Designing a nanobody against a DUF3006 protein

The target is a DUF3006 domain-containing protein from Bacillaceae.

Target sequence: MMKHEGVLDRIVDGKFATLLVEEIGEEYTLDVSELPDGSKEGMWFFITLSGDKIVSLEMNNKKTTDVENRVEEQLTRMRAKSKGSRFKRK

Starting nanobody, numbered sequentially along the chain: QVQLVESGGGLVQAGGSLKVSCAASGRTSSIHVTAWFRQAPGKEREFVSGIDHRGGTKYADSVKGRFTISRDNTKNTVSLQMDSLKPEDTAVYYCAAALQWSRRYQEVDFFDYWGQGTQVTVSS

Structure prediction before any mutation:
Amino acid sequence: MMKHEGVLDRIVDGKFATLLVEEIGEEYTLDVSELPDGSKEGMWFFITLSGDKIVSLEMNNKKTTDVENRVEEQLTRMRAKSKGSRFKRK
Amino acid sequence: QVQLVESGGGLVQAGGSLKVSCAASGRTSSIHVTAWFRQAPGKEREFVSGIDHRGGTKYADSVKGRFTISRDNTKNTVSLQMDSLKPEDTAVYYCAAALQWSRRYQEVDFFDYWGQGTQVTVSS
């Protein structure tokens, strides 16, 4: 059995969860009910594979937080470089 | 749980056609892939065709252009239409269901549920 890091890419129709494992370039789909409680799109997981089947999923909260921090840092830089239009408030 | 029951096997002359069907019951809404495998005497069970929850299909090279997989969601039935049959298609045909999808869902160990099999015999 092999362990990998993967991300919950999307949930379709509230039923089909797609996980991406970048290390091996693969995509997996399973029923949303098989995800740990509290799972949401963009969260990271430790994924255990047996062949092409996921046999274990565990939330990787550290990786999720690390990725969220990198995304927030990039958005802050993008806003700082914008041409500066302010949204009109009412 | 999921239960699978195959039907439609039989004896047919080479060049003929036959349709096998797989009826699913139980927790059918959780099925992500339904596939047909076959096993000839003394050989390993091999992938024939599959259909996934998005309607995508796959075929083993040996059956492409001759076999067509289809699904009827109103009857929870997956069928395999087999045309231009050859003696080498002789095997027990098994329906299988998986509760996951992977790009390479063609291995026996990927599948969670199996039917009892139906015999297809193609005489020369």

All structures and binding effects described here are computed predictions rather than measurements.

Q: What happens when the nanobody's CDR3 takes glutamine 100 to methionine and arginine 104 to asparagine?

A: Predicted affinity is far lower, so the starting sequence remains the working design. Gln100 hydrogen-bonds to the backbone of target Ile54, and Arg104 forms salt bridges with target Glu26 and Asp52. Methionine lacks the amide and asparagine the charge, but the mutant cannot be placed reliably, leaving the cause uncertain.

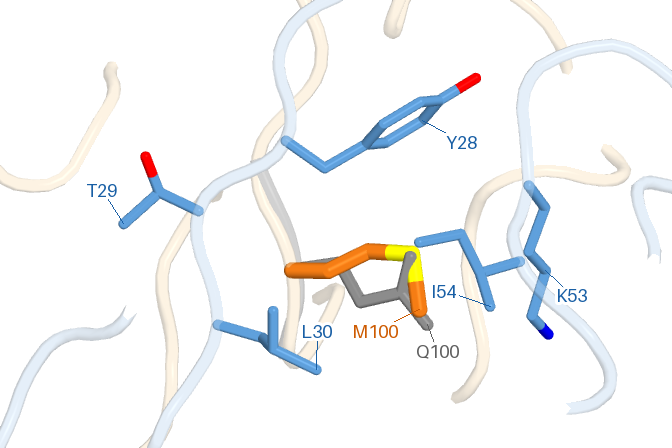
Glutamine 100 to methionine near target Leu30, Lys53 and Ile54, with the old side chain gray, the new one orange and the target blue. Dashes in these pictures mark polar contacts in a single prediction; only those that persist from model to model count as bonds in the text.

Q: What about serine 29 to arginine in CDR1?

A: This is expected to hurt. Ser29 only grazes target Lys15, and arginine only grazes target Phe16. These faint contacts do not explain the loss.

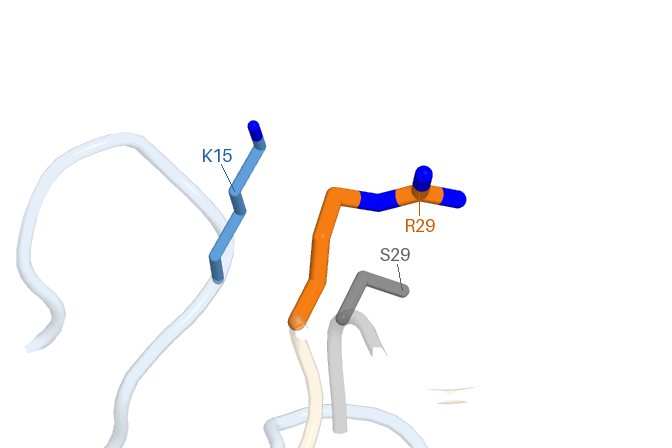
Serine 29 to arginine beside target Lys15.

Q: How does arginine 54 to tyrosine in CDR2 fare with glutamate 107 to leucine in CDR3?

A: The mutant is predicted to bind far worse. Arg54 lightly brushes target Glu27 and Thr29, as Glu107 does target Asp52. Both charges disappear, but no trustworthy pose emerges to show why the loss is so large.

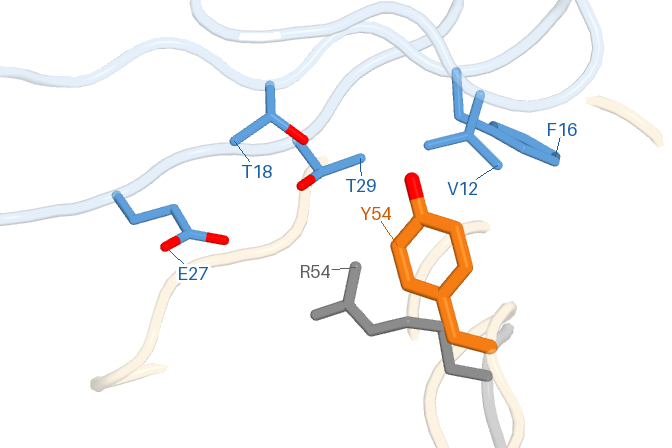
Arginine 54 to tyrosine near target Phe16, Glu27 and Thr29.

Q: What does serine 102 to asparagine do in CDR3?

A: It is expected to help, and the mutant becomes the working design. Like serine, Asn102 rests against target Tyr28 and Asp52, but it adds hydrogen bonds to target Glu26 and the backbone of Glu27. The longer amide probably reaches partners that serine cannot.

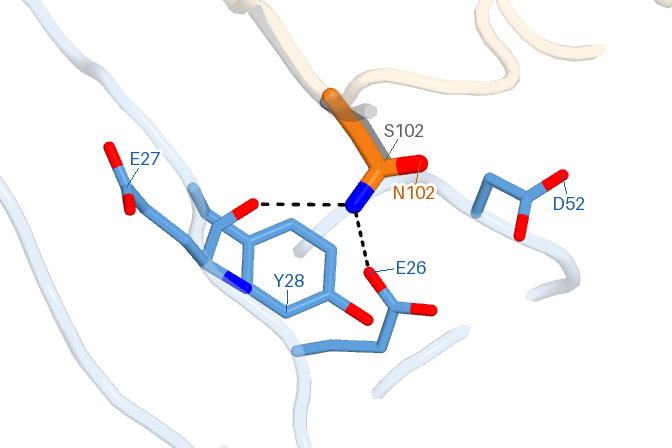
Serine 102 to asparagine among target Glu26, Glu27, Tyr28 and Asp52.

Q: How does CDR1 respond to serine 29 to leucine plus serine 30 to glycine?

A: The result is a large predicted loss. In the working design, Ser29's backbone hydrogen-bonds to target Lys15, and Ser30 lies against target Asp31. Glycine may loosen the loop, though the mutant's position is too uncertain to tell.

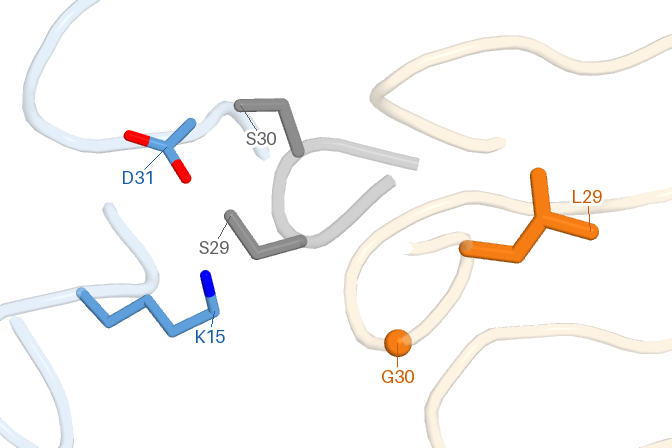
Serine 29 to leucine and serine 30 to glycine, laid onto the earlier pose near target Lys15 and Asp31.

Q: What follows from serine 29 to alanine with CDR3's tryptophan 101 to glutamate?

A: This is expected to be a much weaker binder. Ala29 loses the bond to target Lys15. Glu101 keeps the backbone-to-backbone hydrogen bond with target Thr29 but loses tryptophan's packing against Glu27 and Thr29, and an acid may be unwelcome beside Glu27. The nanobody's Asn102 also trades its bonds to target Glu26 and Glu27 for one to Asp52's backbone.

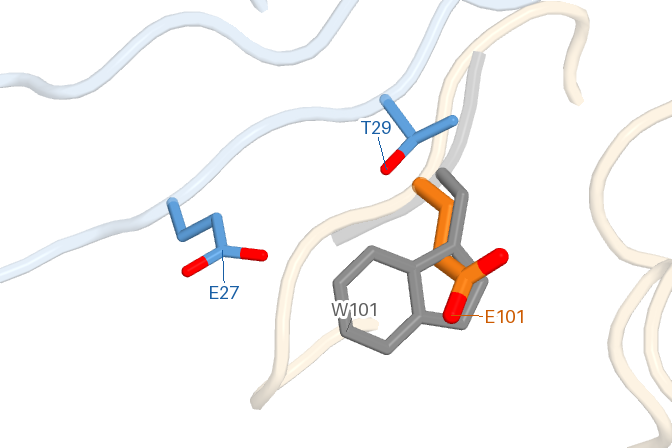
Tryptophan 101 to glutamate beside target Glu27 and Thr29.

Q: What if CDR3 takes leucine 99 to phenylalanine and aspartate 112 to glutamate?

A: Predicted affinity is much lower. Either residue at 99 only skims target Thr29, Leu30 and Asp31. Glu112 still touches target Lys53 but loses aspartate's salt bridge, suggesting that length matters here as well as charge.

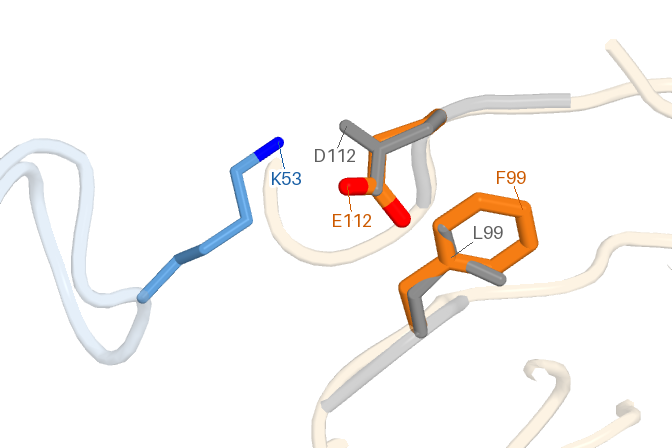
Leucine 99 to phenylalanine and aspartate 112 to glutamate, with target Lys53.

Q: How about asparagine 102 to tyrosine with phenylalanine 110 to methionine, both in CDR3?

A: The pair is expected to hurt badly, and no dependable pose is found. Tyrosine may be too bulky for Asn102's place beside target Glu26 and Tyr28, while methionine removes the ring that lay against target Asp52 and Lys53.

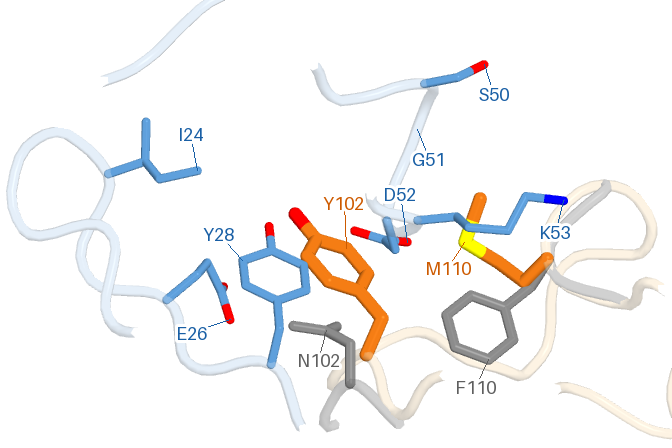
Asparagine 102 to tyrosine and phenylalanine 110 to methionine, laid onto the earlier pose near target Glu26, Tyr28, Asp52 and Lys53.

Q: What comes of CDR2's histidine 53 to tyrosine together with tryptophan 101 to tyrosine?

A: The mutant is predicted to bind better and becomes the working design. Like histidine, Tyr53 sits against target Phe16 and Thr29. Tyr101 keeps the packing and backbone bond with target Thr29 but gives up Glu27. The rings may fit this strand surface more snugly, though the contacts show no clear cause and neither mutation is tested alone.

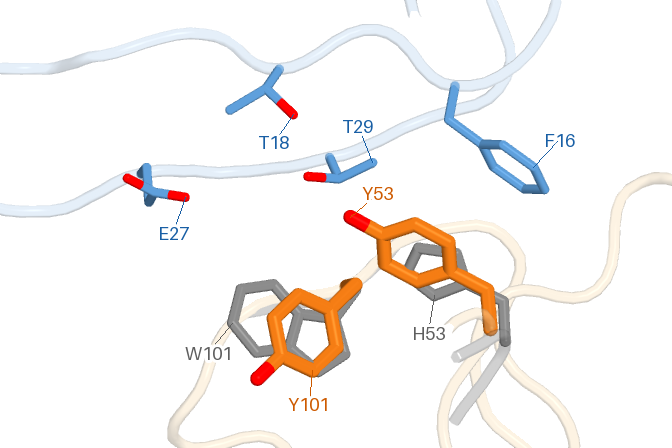
Histidine 53 to tyrosine and tryptophan 101 to tyrosine near target Phe16, Glu27 and Thr29.

Q: What is the effect of leucine 99 to tyrosine with CDR3's arginine 103 to threonine?

A: A large loss is predicted. Tyr99 reaches further than leucine, meeting target Glu34 and forming a backbone-to-backbone hydrogen bond with Asp31. However, Thr103 loses arginine's salt bridge to target Glu26, and the nanobody's Asn102 loses its bond to that acid too. The added contacts apparently cannot compensate.

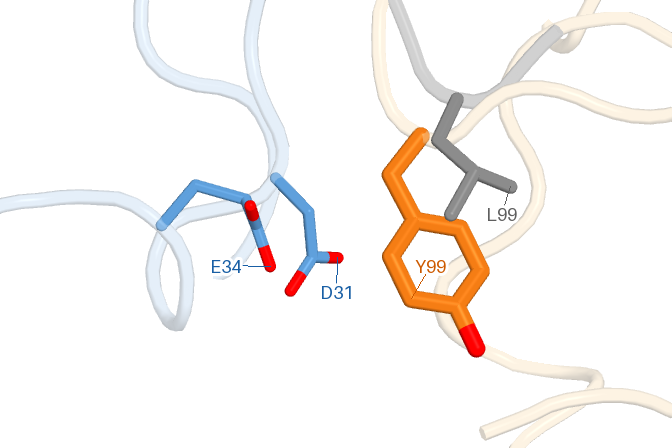
Leucine 99 to tyrosine near target Asp31 and Glu34.

Q: And arginine 103 to isoleucine by itself?

A: It is predicted to bind much worse. The salt bridge with target Glu26 vanishes, and isoleucine finds no lasting contact. This single mutation suggests that a long, positive side chain matters here.

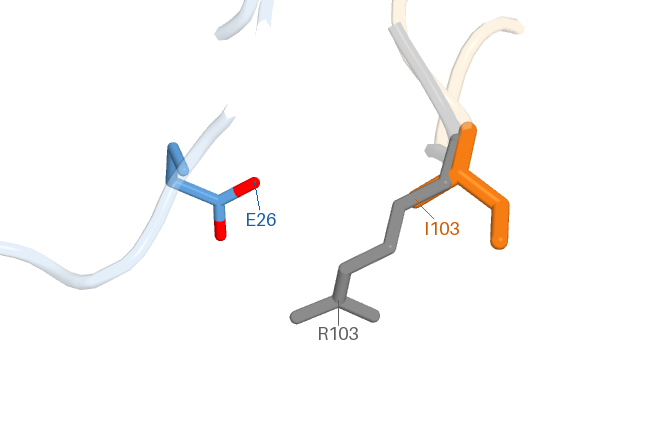
Arginine 103 to isoleucine beside target Glu26.

Q: What happens with CDR1's arginine 27 to asparagine plus arginine 104 to aspartate?

A: Predicted affinity is far lower. Asn27 loses the salt bridge to Glu34 in a target helix. Asp104 replaces the bridge to target Glu26 with a negative charge close to both Glu26 and Asp52, which probably repel it.

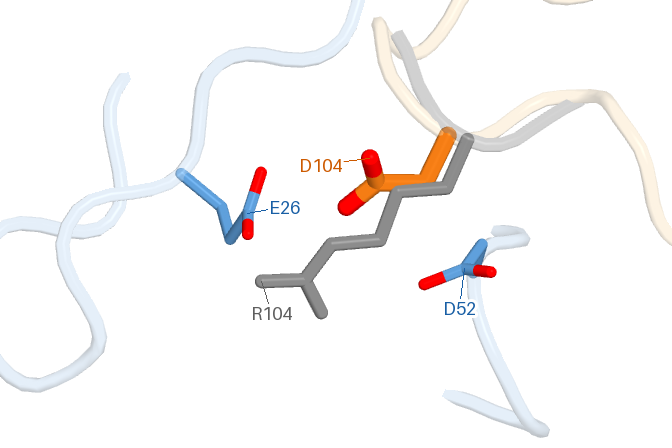
Arginine 104 to aspartate near target Glu26 and Asp52.

Q: How does CDR1's histidine 32 to leucine combine with asparagine 102 to serine?

A: Predicted binding is about unchanged, and the working design stays. Leu32 keeps histidine's contact with target Thr29 and Leu30 but leaves Phe16 and Asp31, including a hydrogen bond to the latter's backbone. Ser102 touches only target Tyr28. Since asparagine was favored over serine earlier, leucine may be offsetting a loss.

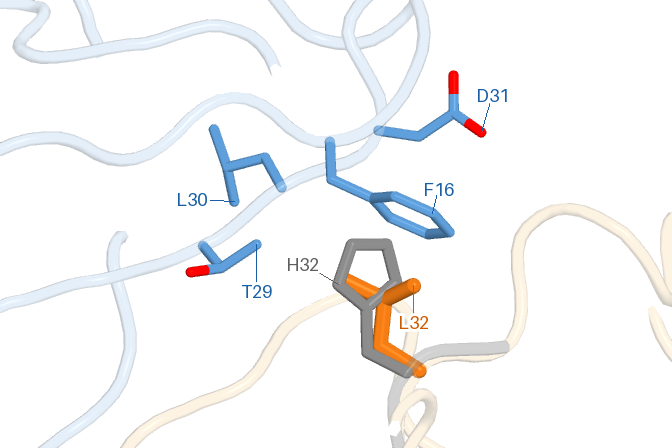
Histidine 32 to leucine among target Phe16, Thr29, Leu30 and Asp31.

Q: What about glutamine 100 to leucine with phenylalanine 110 to asparagine?

A: A far weaker binder is expected, with no reliable placement on the target. Leucine cannot make glutamine's side-chain hydrogen bond to target Ile54, and asparagine offers less surface to target Asp52 and Lys53. Either could be responsible.

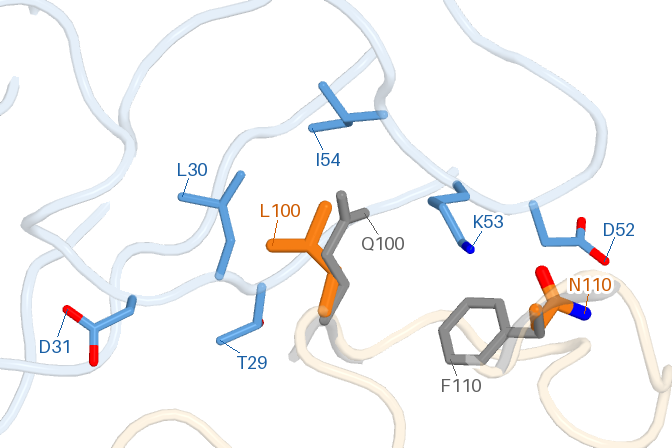
Glutamine 100 to leucine and phenylalanine 110 to asparagine, laid onto the earlier pose near target Asp52, Lys53 and Ile54.

Q: What does arginine 104 to tyrosine do alone?

A: It is expected to hurt. Tyrosine still touches target Glu26 and Asp52, but the salt bridge to Glu26 is gone. Bulk seems an incomplete substitute for positive charge beside these acids.

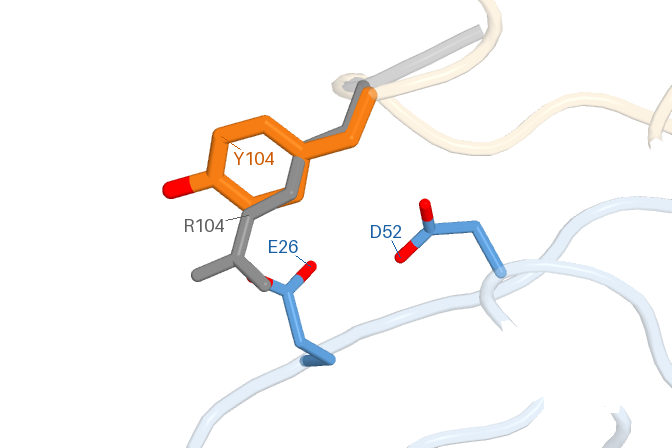
Arginine 104 to tyrosine beside target Glu26 and Asp52.

Q: How do glutamine 100 to serine and asparagine 102 to histidine fare?

A: They bring a large predicted loss. The short Ser100 loses the bond to target Ile54 and the close fit against Leu30 and Lys53. His102 keeps the bond to target Glu26 but not to Glu27's backbone. Both changes may weaken CDR3's hold on the target's strands.

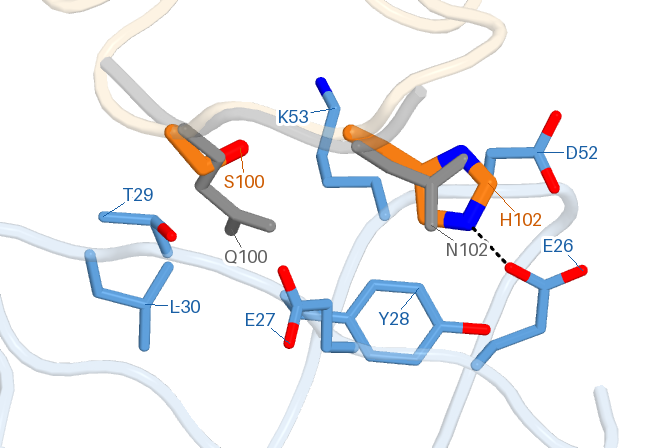
Glutamine 100 to serine and asparagine 102 to histidine near target Glu26, Glu27, Leu30 and Lys53.

Q: What does serine 29 to arginine do in the current working design?

A: Predicted affinity is again lower. The backbone bond to target Lys15 survives, so the contacts offer no explanation. A positive side chain near that lysine may be unfavorable.

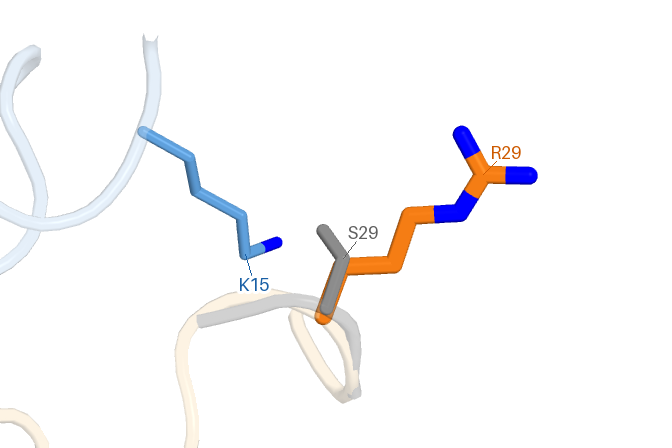
Serine 29 to arginine next to target Lys15.

Q: What if histidine 32 to leucine is paired with glutamate 107 to threonine?

A: This is expected to be a stronger binder, and it becomes the working design. Leu32 again keeps only target Thr29 and Leu30, while neither residue at 107 holds a stable contact. Leucine may suit the nonpolar Leu30, or removing an acid may suit this acidic target, but the effects cannot be separated.

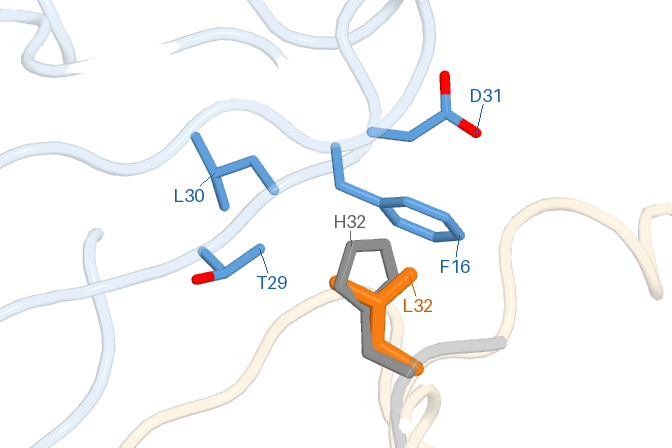
Histidine 32 to leucine near target Phe16, Thr29, Leu30 and Asp31.

The best design overall carries Leu32, Tyr53, Tyr101, Asn102 and Thr107. It is predicted to bind far better than the start, with a confidently modelled interface.

Final sequence: QVQLVESGGGLVQAGGSLKVSCAASGRTSSILVTAWFRQAPGKEREFVSGIDYRGGTKYADSVKGRFTISRDNTKNTVSLQMDSLKPEDTAVYYCAAALQYNRRYQTVDFFDYWGQGTQVTVSS

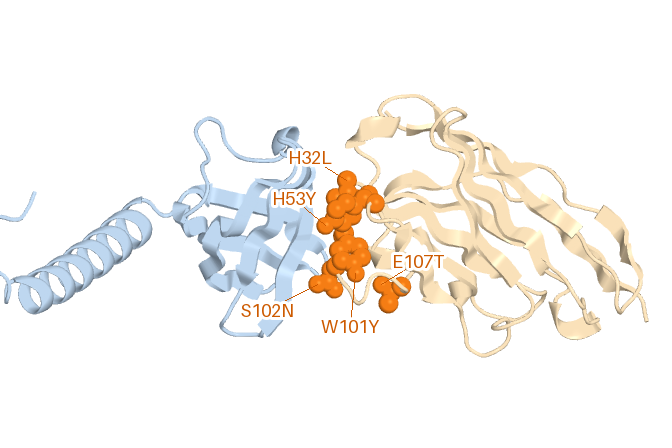
The final complex, with the target pale blue, the nanobody pale orange and its changed side chains as orange spheres.

The predictions favor a binder that meets target Glu26 with positive Arg103 and Arg104 and the hydrogen-bonding amide of Asn102. Single mutations support all three choices.

On the less direct evidence of paired mutations, the predictions also favor tyrosines at binder positions 53 and 101 against target Thr29, leucine at 32 beside target Leu30, and Gln100 bonding to the backbone of target Ile54. The binder's Phe110 and Asp112 supply a ring and a short acid for target Lys53, while its Arg27 pairs with target Glu34.

The changes to avoid are removing those arginines, placing acids near target Glu26, Glu27 or Asp52, and replacing the binder's Ser29, for which every substitute tried comes with a predicted loss.